Interviewer: A phenylalanine on a helix sits at the heart of this site, on an ACT domain-containing protein from Desulfobacterales. The binder is a nanobody, with each chain numbered sequentially.

The target: MNSTFFRGAWPYAVLDPGEKLPLWAGPAVLLSVTRTQAETTVVCQEENVPAGITCNRSWRCLRVGGVLDFSQTGILSSLTAPLAEEGIPVYVLSTFSTDLILIKEKDLFLAMLALTRSGNRVFSENGQEWLP

The starting nanobody: QVQLVESGGGLVQAGGSLRLSCAASGFTYSPLGTHWYRQAPGKEREWVAAIDNRYGSGHYADSVKGRFTISRDNAKNTVYLQMNSLKPEDTAVYYCNVFSLDEYYELLQYWGQGTQVTVSS

Predicted structure:
């Protein structure tokens, strides 16, 4: 599977339930807002998050390549299973056409190794293949 | 200017040992990890081992597990590959590959010029 890392870091910030989307969350190349009765979670560019906001920082974002068909199976697991075997935590966001996998910066080296060793191809945003 | 210098290659009889070194200097950004690759004549480059520079965990190709050990000396900014129980099949040029992130979180890769390991039967 061909996949591409976005530039930059992507914090996992938590806000009170029902809190309106803060102005600081955008503009961004990636903005994700997930709301439950318990919390509102925002993923955005790390530079946007103000001091004092509770957040888990230093996530990198891997976009699964191509446009995923809803009838396809096993595509996400082909990426997440090698990471799990190495004990690497992930956070997954799904869009209409693809999945986004967030991986901690500290785990990036091992993640890239695990992904490429399992037959996946990983690229930087400028198109350079990682571990050719 | 980043420099990677491999050393420690040579000629050794089967069953023998060598220790390869990859000394790194000139990094503006701390390396994330180091790989060893090898390439024998007429073959594709093969991944051998890797060490995560932050946590120091080593990982190995199946063909070298139990025989090779990768380690890092943080004070010397040097990664070692201890190769024991060498076989003629281990004959290759060995390369270190180091990568890091720049200030824009772009992935940067660096390669050494290689060191020859020859294992005679």
């Amino acid at each position: 599977m061909n996949s591409t890392f976005f530039r930059g870091a992507w914090p996992y910030a938590v806000l009170d339930p029902g809190e309106k989307l803060p102005l600081w969350a955008g503009p961004a190349v990636l903005l994700s807002v997930t709301r439950t009765q318990a919390e509102t979670t925002v993923v955005c560019q790390e530079e946007n998050v103000p001091a004092g906001i509770t957040c888990n920082r230093s996530w990198r974002c891997l976009r699964v390549g191509g446009v995923l068909d809803f009838s396809q199976t096993g595509i996400l697991s082909s990426l997440t299973a090698p990471l799990a075997e190495e004990g690497i935590p992930v956070y997954v966001l799904s869009t209409f056409s693809t999945d986004l996998i967030l991986i901690k910066e500290k785990d990036l080296f091992l993640a890239m190794l695990a992904l490429t060793r399992s037959g996946n191809r990983v690229f930087s945003e400028n198109g350079q293949e990682w571990l050719p | 200017q980043v420099q990677l210098v491999e050393s420690g290659g040579g000629l050794v009889q089967a069953g023998g040992s060598l220790r390869l070194s990859c000394a790194a200097s000139g990094f503006t950004y701390s390396p994330l990890g180091t790989h060893w690759y090898r390439q024998a004549p007429g073959k594709e480059r093969e991944w051998v081992a890797a060490i995560d520079n932050r946590y120091g965990s080593g990982h190995y190709a199946d063909s070298v597990k139990g025989r090779f050990t990768i380690s890092r000396d943080n004070a010397k900014n040097t990664v070692y590959l201890q190769m024991n129980s060498l076989k003629p099949e281990d004959t290759a040029v060995y390369y270190c590959n180091v990568f890091s992130l720049d200030e824009y979180y772009e992935l940067l890769q660096y390669w050494g010029q290689g060191t020859q390991v020859t294992v005679s039967s």

How do they meet?

Designer: That phenylalanine, target F109, lies against binder L32, H35, A50 and F99, while CDR3 reaches the target loops around R7 and W130. All structures and binding effects here are model predictions, so experiments might show something different.

Interviewer: Would P31->I in CDR1 with Y104->D in CDR3 hurt how the binder sticks?

Designer: No, it's predicted to help, and this mutant becomes the parent. Binder Y104 only grazes target R7 and G8, whereas D104 makes a backbone-to-backbone hydrogen bond with G8. Binder position 31 has no steady contact either way, but the two replacements share the credit.

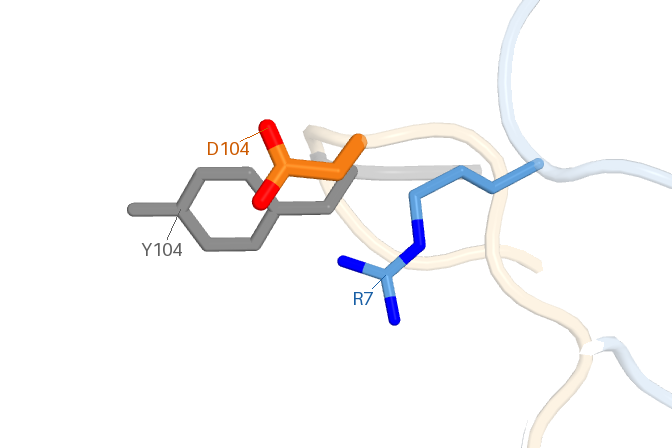
Binder Y104->D near target R7, with the old side chain gray, the new one orange and target residues blue. In every panel, a dashed line is a polar contact in that particular model; the text goes by what most predictions agree on, which may be fewer bonds.

Interviewer: Does E106->S in CDR3 leave affinity intact?

Designer: No, predicted affinity drops, so the parent stays. Binder E106 hydrogen-bonds to target N126, despite the target's acidic E125 nearby. Serine loses those bonds and just brushes target R7, suggesting that reach or negative charge matters here.

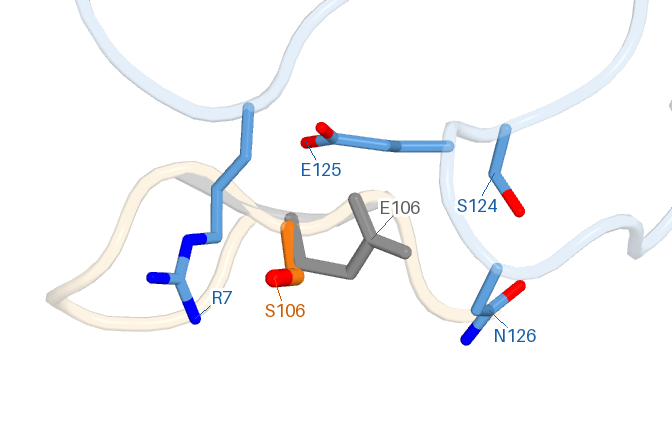
Binder E106->S with target R7, S124, E125 and N126.

Interviewer: Would H59->V in CDR2 help or hurt the interaction?

Designer: Hurt, by prediction. Binder H59 rests on target L110 and L113, but valine reaches only L113, and binder Y55 also loses target D107 and L110. Valine is probably too short to span both leucines, so histidine stays.

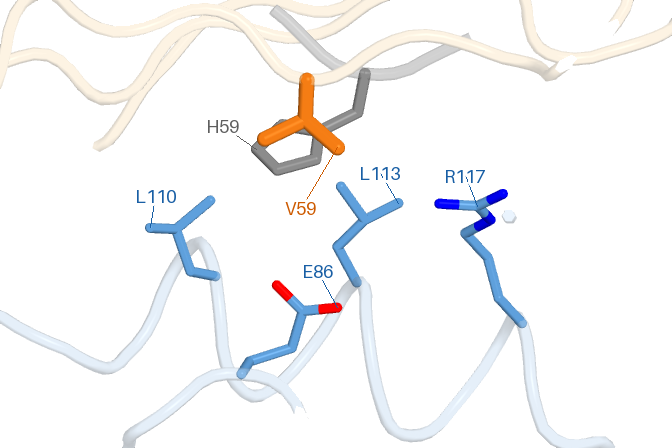
Binder H59->V with target E86, L110, L113 and R117.

Interviewer: Would Y55->E in CDR2 with Q109->W in CDR3 hurt binding?

Designer: Yes, it's predicted to hurt badly. In the parent, binder Y55 hydrogen-bonds to target K106 and D107 and covers L110, while binder Q109 bonds to the backbone of target E129. The mutant can't be placed reliably on the target, so neither replacement can be singled out, and neither is kept.

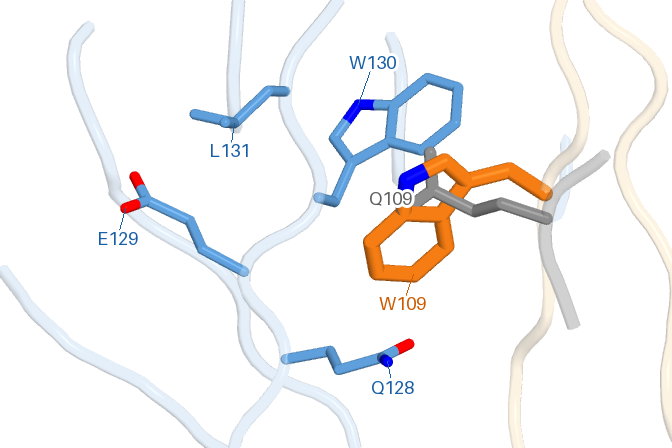
Binder Q109->W with target Q128, E129, W130 and L131.

Interviewer: Does affinity survive A50->P in CDR2 with Y105->T in CDR3?

Designer: No, modelled affinity falls sharply, and the parent stands. Binder A50 touches target F109, and binder Y105 lies against target G8 and E105. No trustworthy pose emerges afterward. Proline might distort the backbone, or threonine might miss surface that the ring covers.

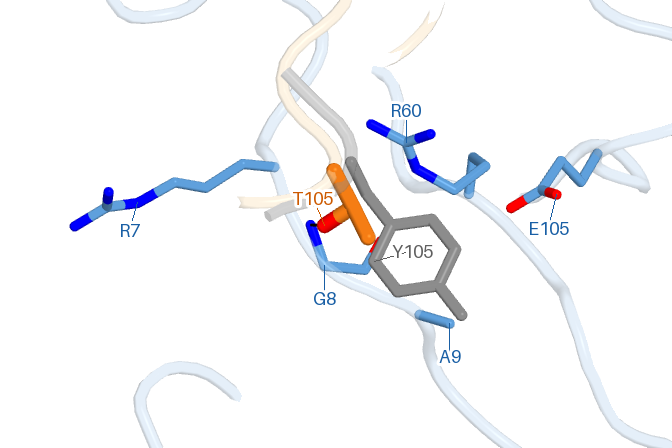
Binder Y105->T with target R7, G8, A9, R60 and E105.

Interviewer: Would L32->E with G33->H, both in CDR1, help or hurt?

Designer: Hurt greatly, the model says, so both are dropped. Binder L32 sits against target L108 and F109, with binder G33 at the edge of that ring. The mutant's contacts are uncertain, but a charge and added bulk plausibly suit this greasy patch poorly.

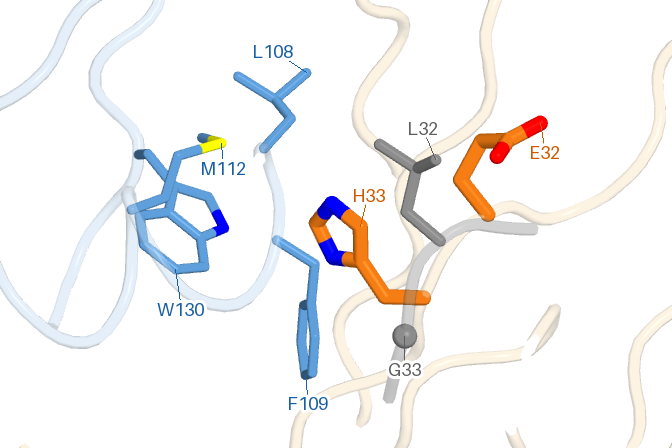
Binder L32->E and G33->H with target L108, F109, M112 and W130.

Interviewer: Would D52->L in CDR2 weaken the binder's hold?

Designer: Yes, a large loss is predicted, so aspartate stays. Binder D52 lies against target F109 and L110, which makes leucine look natural, yet the mutant has no convincing pose. The contacts don't explain this; perhaps aspartate supports the loop's shape.

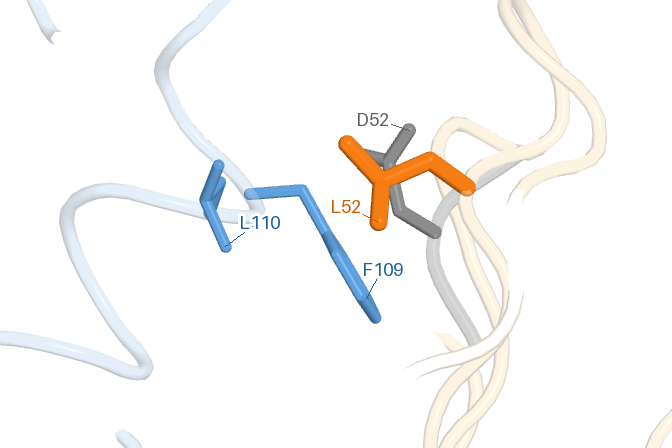
Binder D52->L with target F109 and L110.

Interviewer: Does R54->S in CDR2 leave affinity unchanged?

Designer: No, predicted affinity actually increases, and this is the new parent. Binder R54 puts a positive charge against target K106. Serine keeps the contact and adds a hydrogen bond to that lysine's backbone. Relief of repulsion, the new bond or both probably account for the gain.

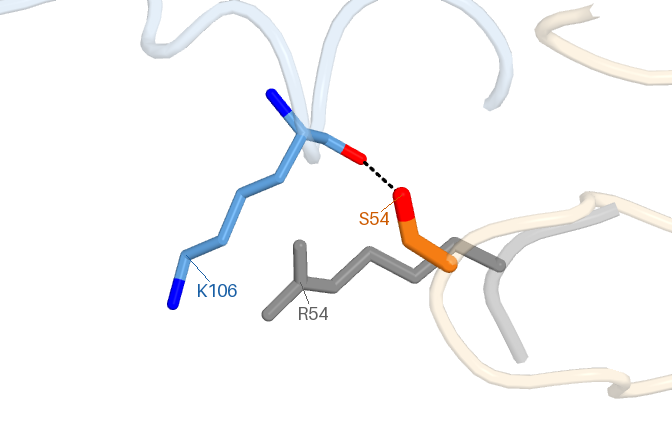
Binder R54->S with target K106.

Interviewer: Would E106->D in CDR3 help or hurt?

Designer: Neither, really, in the prediction, so the parent keeps glutamate. Binder E106 sits near the like charge of target E125, while the shorter aspartate forms a salt bridge with target R7. An attractive new contact need not bring a net gain.

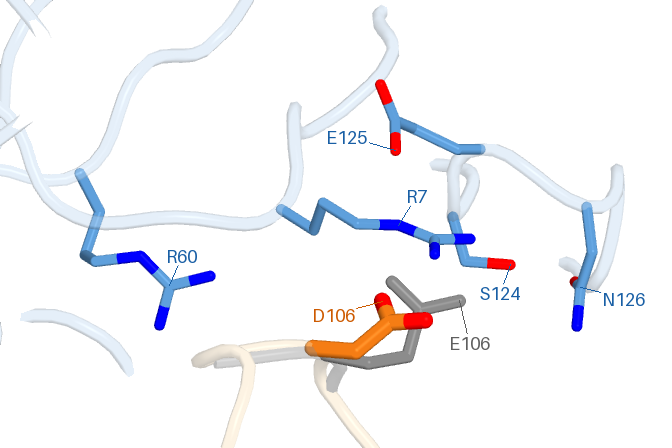
Binder E106->D with target R7, R60, S124, E125 and N126.

Interviewer: Would G33->V with T34->N in CDR1 hurt how it sticks?

Designer: Yes, it's expected to hurt severely, and neither is retained. Both original binder residues only skim target F109, and the mutant finds no dependable placement. Valine may crowd the ring or restrict a backbone that needs glycine, though asparagine could contribute too.

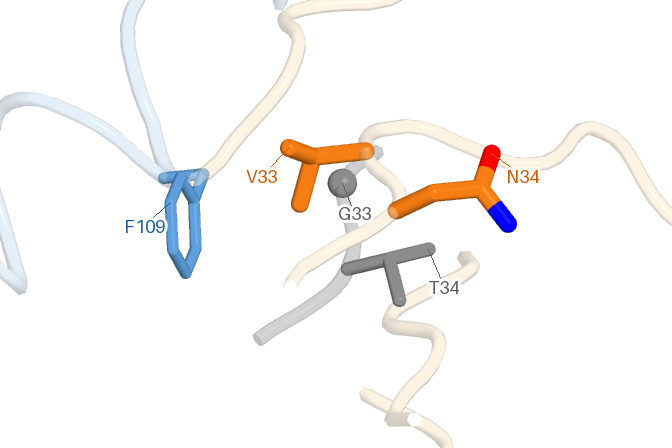
Binder G33->V and T34->N with target F109.

Interviewer: Do D104->Y, L108->G and Q109->N in CDR3 leave affinity intact?

Designer: No, computed affinity drops, leaving the parent in place. Restoring binder Y104 loses the backbone bond to target G8. Binder position 108 still grazes target W130, and binder position 109 still rests on it. The lost bond is a plausible cause, but glycine could also loosen the loop.

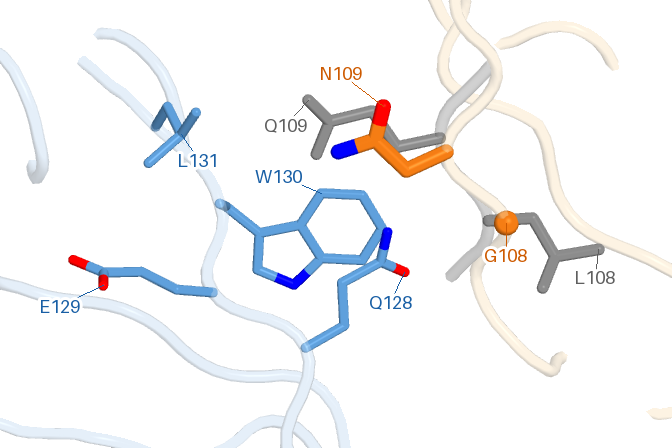
Binder L108->G and Q109->N with target Q128, E129, W130 and L131.

Interviewer: Would G33->S in CDR1 with L108->R in CDR3 help or hurt?

Designer: Hurt, and heavily, by prediction, so both are discarded. Serine touches target F109 more than glycine does, and binder position 108 trades a glancing contact with target W130 for one with N126. Despite some new contacts elsewhere, binder L32 loses target F109, and binder W47 loses target L113 and R117. That suggests the nanobody shifts on the helix.

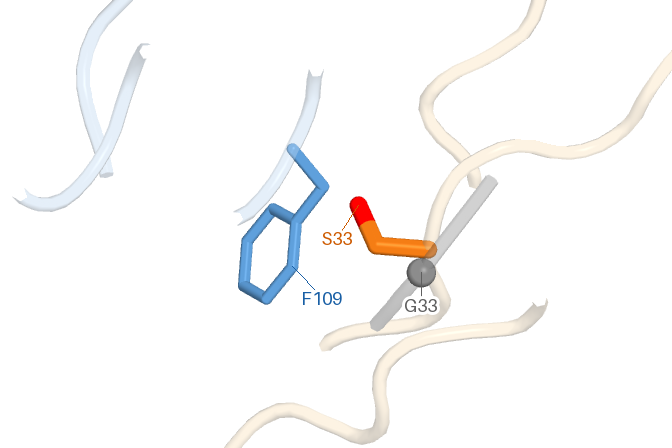
Binder G33->S with target F109.

Interviewer: Would L101->F, Y105->D and L108->A in CDR3 hurt binding?

Designer: No, the model expects no real effect, and the parent stays. Binder F101 keeps target E105 and adds R60 and L108. Binder D105 gives up tyrosine's contacts with target A9 and E105 but forms a salt bridge with R60. Binder position 108 remains marginal. Losing the contact of binder L32 with target F109, and of binder D104 with target G8, may offset the gains.

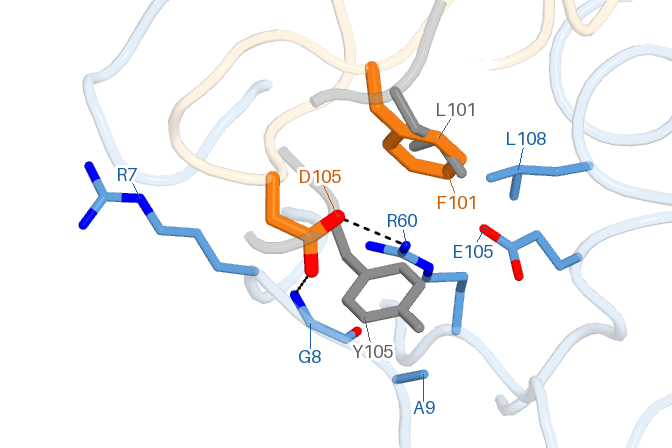
Binder L101->F and Y105->D with target R7, G8, A9, R60, E105 and L108.

Interviewer: Does affinity hold with H35->F in CDR1, plus E106->Y and Q109->V in CDR3?

Designer: No, predicted affinity drops steeply, so none carries forward. Binder F35 keeps target F109 and adds L113, and binder Y106 leans on target R7 but has no charge to pair with it. Binder V109 loses glutamine's contact with target W130. Any of the three could be responsible.

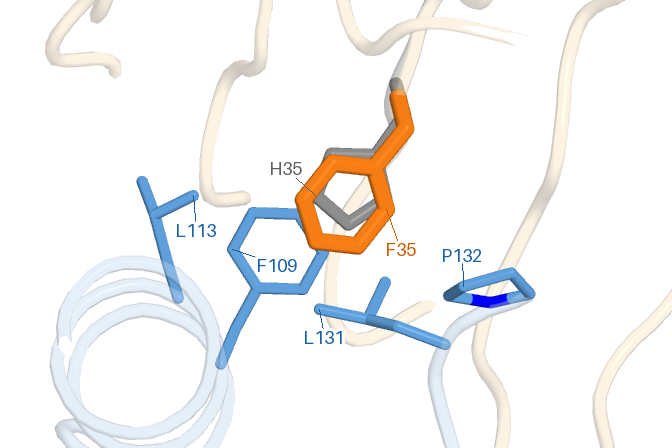
Binder H35->F with target F109, L113, L131 and P132.

Interviewer: Would F99->M, Y105->D and E106->D in CDR3 help or hurt?

Designer: Help, according to the prediction, and all three are kept. Binder M99 preserves phenylalanine's contacts with target F109, M112 and W130. Binder D105 trades target A9 and E105 for a salt bridge with R60, and takes over the backbone bond to G8 from binder D104. Binder D106 pairs with target R7, though still near E125. Charge matching may help, but each aspartate also appears in a mutant with no net gain, so the credit belongs to the combination.

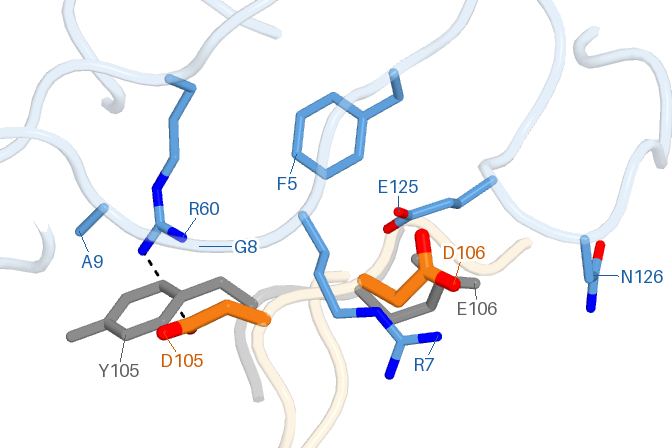
Binder Y105->D and E106->D with target F5, R7, G8, A9, R60, E125 and N126.

Interviewer: Which design comes out best overall?

Designer: That one, carrying P31->I, R54->S, F99->M, Y104->D, Y105->D and E106->D. It is predicted to bind far better than the start, with moderate confidence in its interface.

Its sequence: QVQLVESGGGLVQAGGSLRLSCAASGFTYSILGTHWYRQAPGKEREWVAAIDNSYGSGHYADSVKGRFTISRDNAKNTVYLQMNSLKPEDTAVYYCNVMSLDEDDDLLQYWGQGTQVTVSS

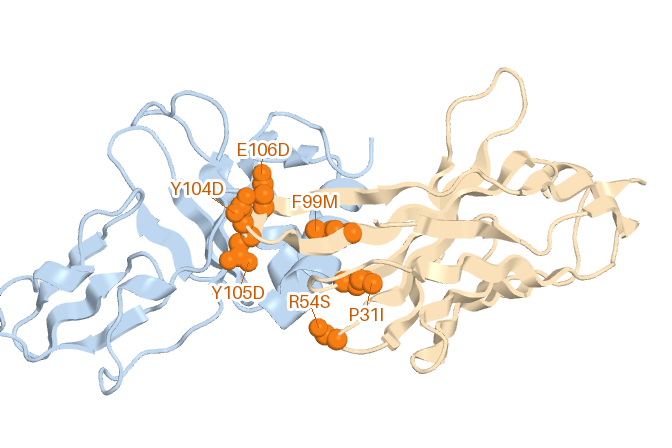
The whole final complex, with the target pale blue, the binder pale orange and side chains that differ from the start as orange spheres.

Interviewer: So what does this target want from a binder?

Designer: The predictions favor a close fit around target F109, built from binder L32, H35, A50, D52 and a hydrophobic side chain at 99. Along the same helix, they favor the rings of binder W47, Y55 and H59 covering target L110 and L113, and a small polar residue over arginine at binder 54, beside target K106.

In CDR3, they favor binder L107 and Q109 against target W130, and a backbone bond to target G8. Aspartates at binder 105 and 106, facing target R60 and R7, do well in combination with binder M99.

They argue against leucine at binder 52, valine at 59 and serine at 106. Every mutant that enlarges binder G33 also fares far worse, though always alongside another replacement, so glycine is the safer choice there.